# A minibinder against a HigB family toxin

A tyrosine on a β-strand, with two binder helices resting against it, marks this site on a type II toxin-antitoxin HigB family toxin from Cyanophyceae. The binder is a 66-residue miniprotein.

Target sequence: MHLISIRNLRIDTTQFPDVKKQIEDWYTTVKKADWQNLEDVRKIYRDAEAVGNFTVFNIKGNDYRLIVGIDYENQVVYYKYFLTHAEYDKDKWKNDPYF

Starting binder: QKTRWERYFESFLSMHPPQFLAAFRAGRRNGKSFREAAAPLLPLMSEIDRAIALETVELHEKALAQ

The predicted pose of the binder on its target:
């Protein structure tokens, strides 16, 4: 699948050096994946969940949330938000029109 | 000329109100470039969505220049 945008994801995660390897591993996995549905995602990322129209991944245990839009038909993943668990729990990201 | 990046951009616009995709397609039918058809939508997007849109436009233009 294609990730749009790995550039923006790397920029947003620069301030969190403890997640760099996990973010790059996640990106490598997404590039090679051909996920057709959430069940395919959950075979690799067991804790991935659909929240509204987004898919949410846990990064570094519960420390961070990676929030993406997935278009399974076109095989594209859109990076939307990378949040600490505290910012995620504030639900401000749910103001996105796609939610 | 339609690239895979234009198809991805239409997919991205489907994550927005239906008027976004309709306006983009109308601009393209009227002979506007990808960048010109996308430009009116950018001020209506969030900062992150605008960044996604601009990167997709750049990839489309790069693919055409090959």
């Amino acid at each position: 699948m294609h990730l749009i945008s790995i550039r923006n994801l790397r920029i947003d995660t620069t301030q969190f050096p403890d997640v760099k390897k996990q973010i790059e591993d996640w990106y490598t996995t997404v590039k090679k994946a051909d996920w057709q549905n959430l069940e395919d995602v959950r075979k690799i990322y067991r804790d991935a969940e659909a929240v509204g129209n987004f898919t949410v991944f846990n990064i570094k245990g519960n420390d961070y949330r990676l929030i993406v839009g997935i278009d399974y038909e076109n095989q594209v993943v859109y990076y939307k938000y990378f949040l600490t668990h505290a910012e995620y729990d504030k639900d401000k990201w749910k103001n996105d029109p796609y939610f | 000329q339609k690239t895979r990046w234009e198809r991805y951009f239409e997919s991205f616009l489907s994550m927005h109100p239906p008027q976004f995709l309709a306006a983009f397609r109308a601009g393209r039918r009227n002979g506007k470039s990808f960048r010109e058809a996308a430009a009116p939508l950018l001020p209506l997007m969030s900062e992150i969505d605008r960044a996604i849109a601009l990167e997709t436009v750049e990839l489309h233009e790069k693919a055409l220049a090959q």

That tyrosine is target Y78, met by binder Y8, F12 and M15 in helix 1 and I52 in helix 4. All structures and outcomes here are computed, not measured at the bench. Each trial mutates the running best binder, which is replaced only when a variant is predicted to improve on it.

## The rim of the interface

Binder R7, in helix 1, only grazes target N74. Does R7->P make the binder bind better? No, predicted binding stays about the same. Proline also grazes that residue while contacts shift elsewhere. It usually strains a helix, but may be tolerated this near the start of one.

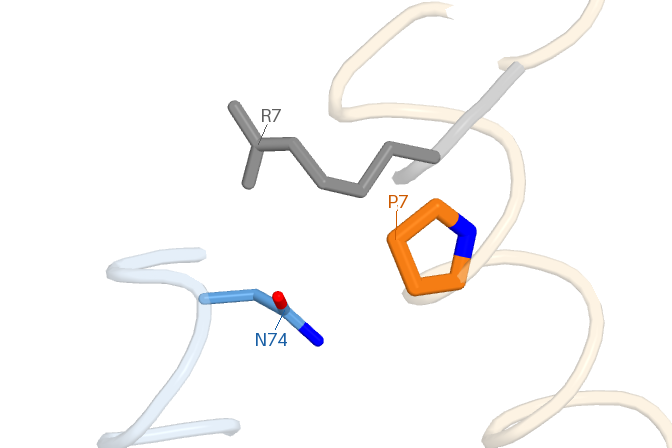
R7->P beside target N74, with the old side chain gray, the new one orange and target residues blue. Each close-up shows one of several predicted models, with close polar atoms joined by dashes; the discussion ignores those that don't recur across predictions.

In helix 4, binder A51 lightly touches target N8, while binder E55 hydrogen-bonds to target S5 and forms a salt bridge with target R7. What happens with A51->N and E55->S together? Modelled binding is roughly unchanged. Both new residues make only slight contact, suggesting that the glutamate's bonds are dispensable.

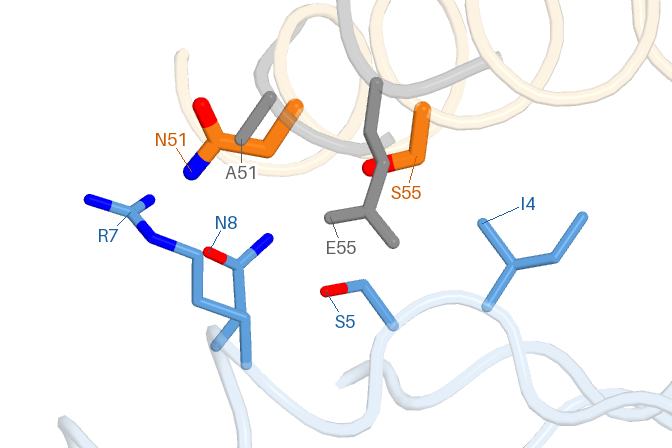
E55->S and A51->N with target I4, S5, R7 and N8.

E55->L puts a hydrophobic side chain in place of that same glutamate. Which binds more tightly, this variant or the running best? The running best is predicted to. The variant cannot be placed reliably on the target. Since serine was tolerated, the trouble may be leucine in polar surroundings more than the missing salt bridge.

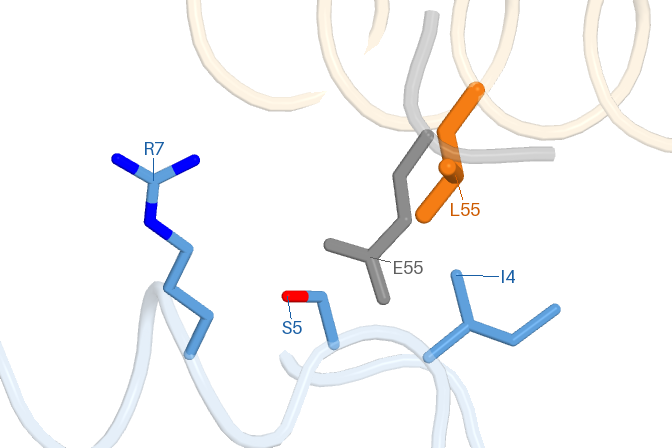
E55->L with target I4, S5 and R7.

Binder R4, in helix 1, brushes target H2, and binder E58, in helix 4, brushes target R7. Is R4->M with E58->A positive, negative or null for predicted affinity? Negative, most likely. No dependable pose emerges, and such faint original contacts neither explain the loss nor single out a mutation.

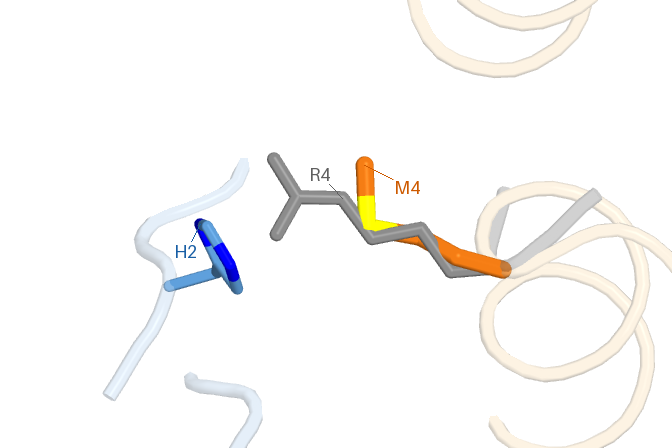
R4->M near target H2, overlaid on the earlier design's pose.

Binder A51 hardly reaches target N8. Does A51->I help? Yes, predicted binding goes up. Isoleucine packs against the asparagine, probably covering surface that alanine is too short to reach. This variant becomes the running best.

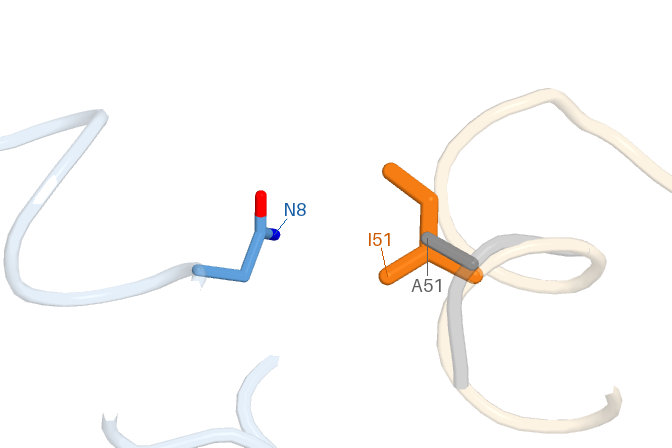
A51->I beside target N8.

## The face of the target's strands

Binder M15 rests on target Y98, and binder I52 on target I4 and Y78. What happens with M15->Q and I52->M? Predicted binding gets much weaker, and the binder's placement becomes uncertain. Glutamine adds polarity and methionine is more flexible than isoleucine, so either could loosen the hydrophobic packing.

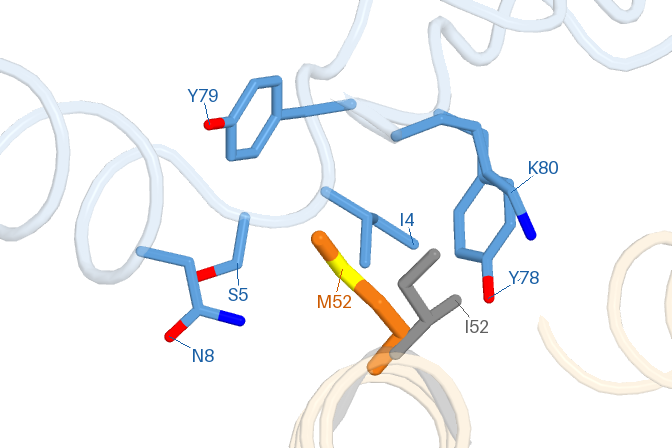
I52->M with target I4, S5, N8, Y78, Y79 and K80.

Binder L59, in helix 4, just reaches target H2. Which binds more tightly, the L59->D variant or the running best? The prediction favors the running best. Aspartate finds no lasting contact, and binder I52 comes away from target Y78. A short, charged side chain probably suits this edge of the hydrophobic patch poorly.

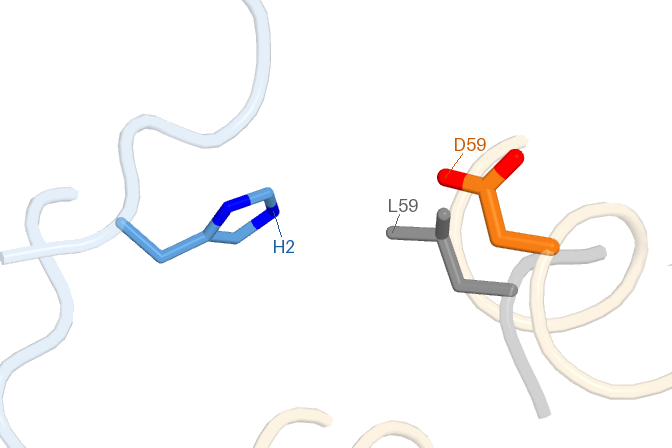
L59->D near target H2.

Binder Y8 lies against target N74 and V76, with backbone hydrogen bonds involving target N74 and Y78, while binder I51 leans on target N8. How does Y8->F with I51->A rate for predicted affinity? Strongly positive, most likely, and this becomes the running best.

Phenylalanine packs among target I4, D71, N74, V76 and Y78. Binder R4 gains hydrogen bonds to the backbone of target N74 and Q75, and binder W5 meets target V76. Because I51->A restores the original alanine, with its faint contact, Y8->F is the only difference from the start and earns the credit. Shedding the hydroxyl plausibly lets the ring settle more fully into the hydrophobic patch.

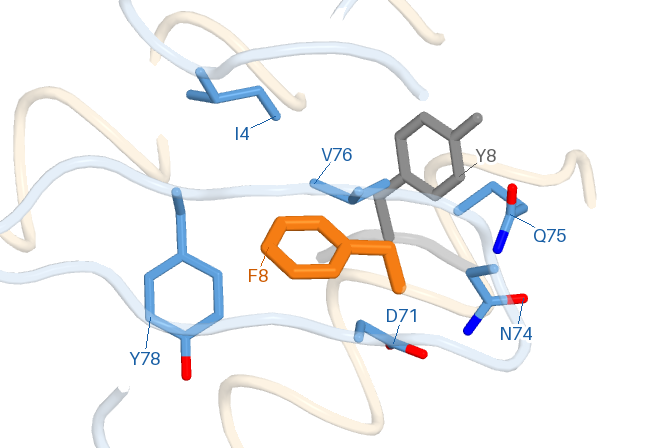
Y8->F with target I4, D71, N74, Q75, V76 and Y78.

Binder I52 sits on target I4 and Y78. Does I52->L improve binding? No, it is predicted to stay about the same. Leucine keeps both contacts, so either branching pattern seems to fit. Isoleucine is retained.

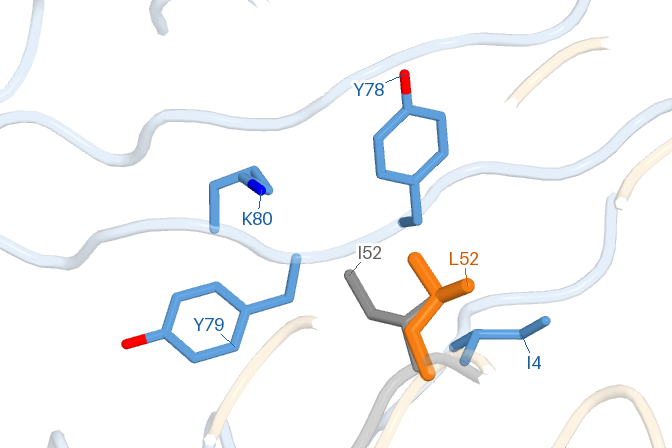
I52->L with target I4, Y78, Y79 and K80.

## The target's C-terminal loop and nearby strands

Binder R7 skims target N74. Binder D49, in helix 4, forms a salt bridge with target K80, touches target Y98 and lies near the like-charged target D96. What happens with R7->H and D49->Y? Computed binding gets far weaker.

Histidine remains peripheral. Tyrosine hydrogen-bonds to target K80 and D96 and packs along the loop, but binder M15 loses target N53 and binder I48 loses target Y79. The lost charge pair and added bulk are plausible causes, although the mutations are not tested separately.

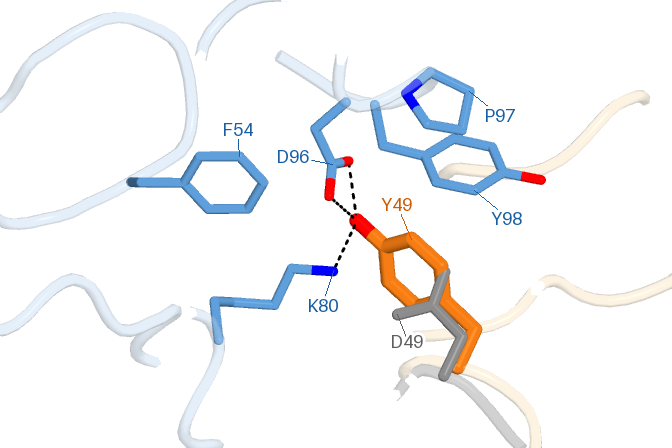
D49->Y with target F54, K80, D96, P97 and Y98.

Binder H16, in a loop, packs against and hydrogen-bonds to target Y98. Which binds more tightly, the H16->Y variant or the running best? Neither, as the predictions look equivalent. Tyrosine makes no consistent contact, which suggests that the histidine's interactions add little.

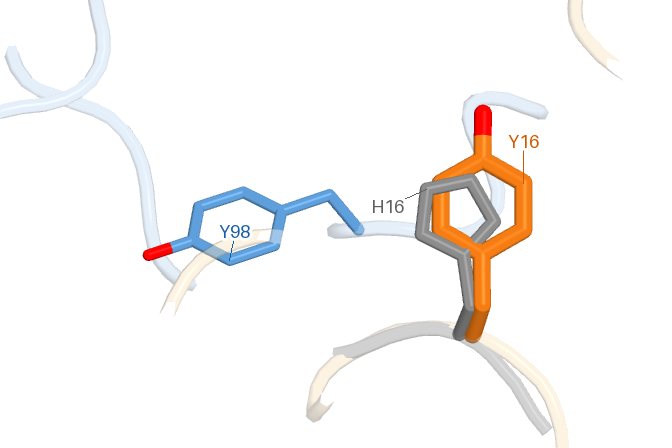
H16->Y near target Y98.

Binder I48, in helix 4, presses on target Y79 and K80. Is I48->E positive, negative or null for expected affinity? Strongly negative, most likely. The variant has no well-defined binding mode. Even with a lysine nearby, a carboxylate apparently cannot replace the hydrophobic packing.

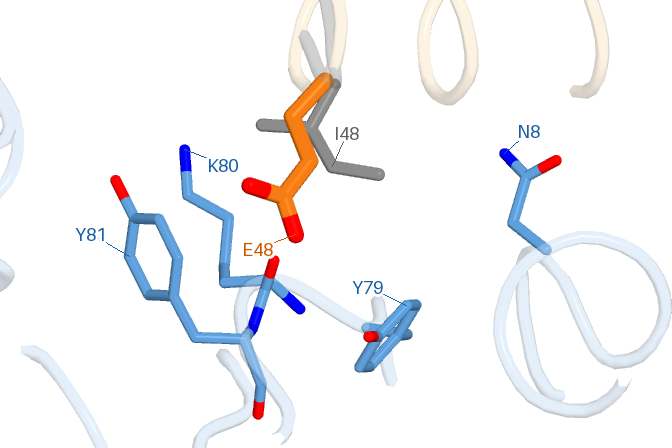
I48->E with target N8, Y79, K80 and Y81, overlaid on the earlier design's pose.

Binder S11, in helix 1, hydrogen-bonds to target D71. Does S11->V strengthen binding? No, modelled binding stays about level. Valine packs against the same aspartate, perhaps making up for the lost bond.

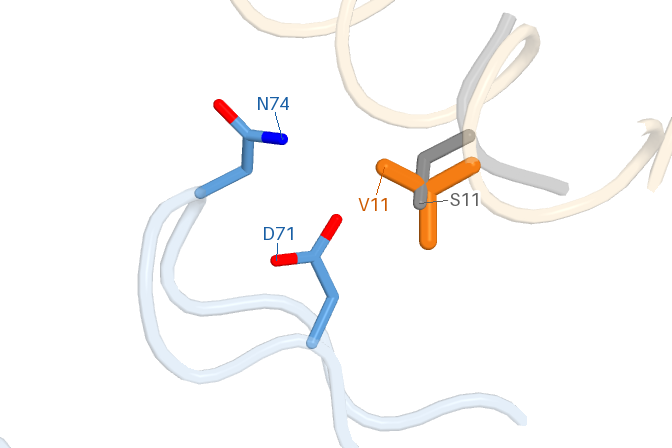
S11->V with target D71 and N74.

In helix 4, binder I48 contacts target Y79 and K80, while binder T56 scarcely meets target I4. What happens with I48->W and T56->S? Predicted binding gets weaker. Tryptophan keeps target Y79, reaches target N8 and hydrogen-bonds to target D12, but leaves target K80. The new serine stays marginal, and binder S11 loses its bond to target D71. The large ring may displace the binder, though T56->S could contribute.

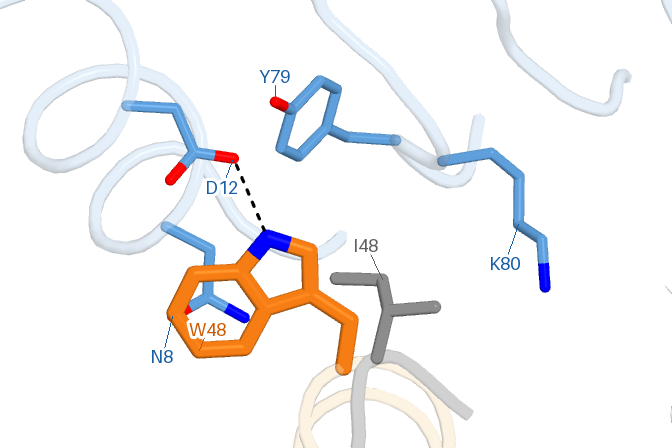
I48->W with target N8, D12, Y79 and K80.

## Along the binder's two contact helices

Binder F8 nestles among target I4, D71, N74, V76 and Y78, and binder H16 meets target Y98. Which binds more tightly, the variant with F8->R and H16->Y or the running best? The running best, by a wide predicted margin.

Arginine hydrogen-bonds to the backbone of target N74 and Q75, while binder R4 loses those bonds, and it no longer packs against target I4, D71 or Y78. The new tyrosine touches target P97. Since H16->Y alone was neutral, the likely cause is a charged chain replacing the hydrophobic ring.

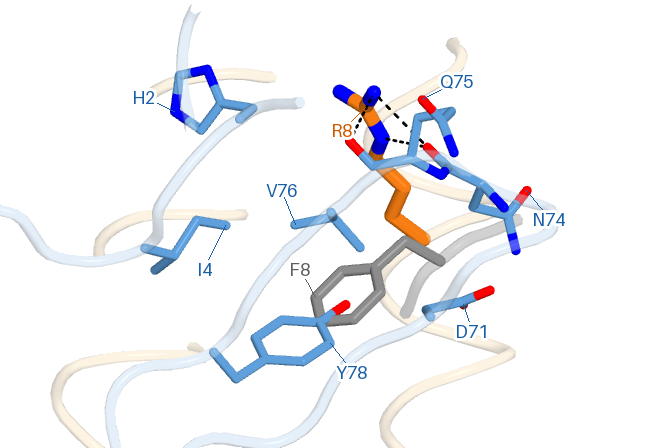
F8->R with target H2, I4, D71, N74, Q75, V76 and Y78.

Binder D49 pairs with target K80, and binder E55 contacts target I4 and S5. How does D49->K with E55->L rate for predicted affinity? Strongly negative, most likely, with no trustworthy pose to inspect. The new lysine could repel target K80, but E55->L was already unfavorable in the starting design, so both may contribute.

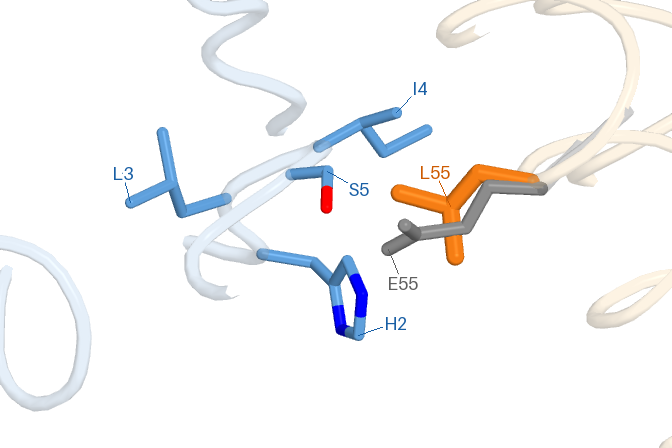
E55->L with target H2, L3, I4 and S5, overlaid on the earlier design's pose.

Binder F8 covers the patch around target V76, and binder F12 lies on target Y78 and Y98. Do F8->M and F12->Y improve binding? No, the variant is predicted to bind worse. Methionine keeps target I4, N74 and V76 but stops packing against target D71 and Y78. Tyrosine preserves its predecessor's contacts and adds a hydrogen bond to target K80. Thinner packing at binder position 8 is a reasonable explanation, though neither mutation is isolated.

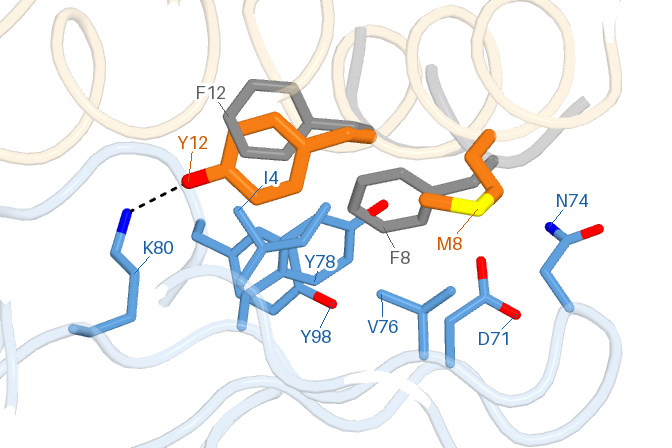
F8->M and F12->Y with target I4, D71, N74, V76, Y78, K80 and Y98.

Binder M15 touches target N53 and Y98, and binder I48 touches target Y79 and K80. What happens with M15->Y and I48->E? Predicted binding falls sharply, and the complex cannot be modelled with confidence. I48->E did much the same alone, so this says little about M15->Y.

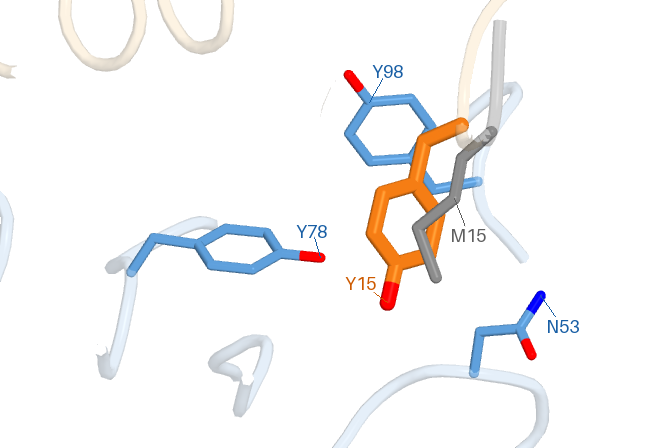
M15->Y with target N53, Y78 and Y98, overlaid on the earlier design's pose.

Binder R7 grazes target N74, while binder L59 now packs against target H2 and I4. Which binds more tightly, the variant with R7->M and L59->G or the running best? The running best is predicted to, by far. Methionine stays peripheral, glycine makes no stable contact, and binder R4 and W5 lose their hold on target N74, Q75 and V76. Glycine removes packing and tends to destabilize helices, making it the likelier cause, though R7->M is untested alone.

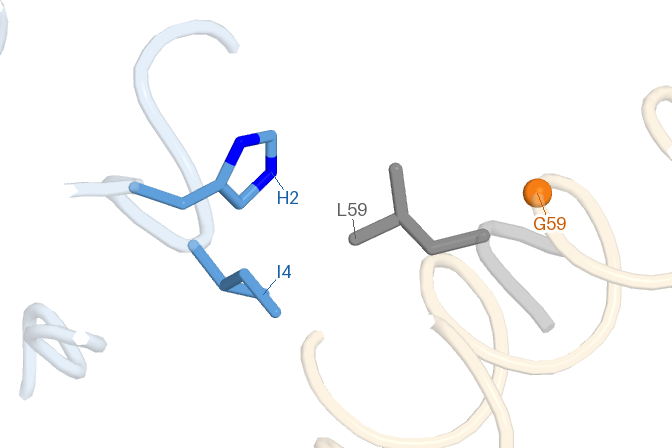
L59->G with target H2 and I4.

## The whole interface

The best design overall is the starting binder with the single mutation Y8->F. It is predicted to bind far better than the start, and its interface is confidently modelled.

Final binder: QKTRWERFFESFLSMHPPQFLAAFRAGRRNGKSFREAAAPLLPLMSEIDRAIALETVELHEKALAQ

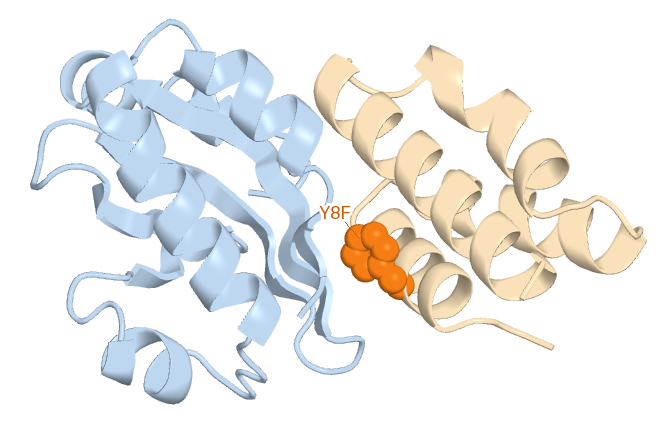
The final complex, with the target pale blue, the binder pale orange and the side chain changed by Y8->F as orange spheres.

The predictions favor hydrophobic cover over target I4, V76 and Y78, with phenylalanine at binder position 8 as the clearest preference. They also favor isoleucine at binder position 48, isoleucine or leucine at 52, and leucine at 59. Binder F12 and M15 against target Y98, and binder D49 opposite target K80, look worth keeping, though that evidence comes from paired mutations. Binder position 55 seems to prefer a polar side chain, while 7, 11 and 16 each tolerate a substitution.

The predictions argue against charge at binder positions 8, 48 and 59, and against leucine at 55. Less directly, they disfavor a bulky ring at 48 or 49, lysine at 49 and glycine at 59. Extra hydrogen bonds do not rescue the modelled variants that give up central packing or the salt bridge to target K80.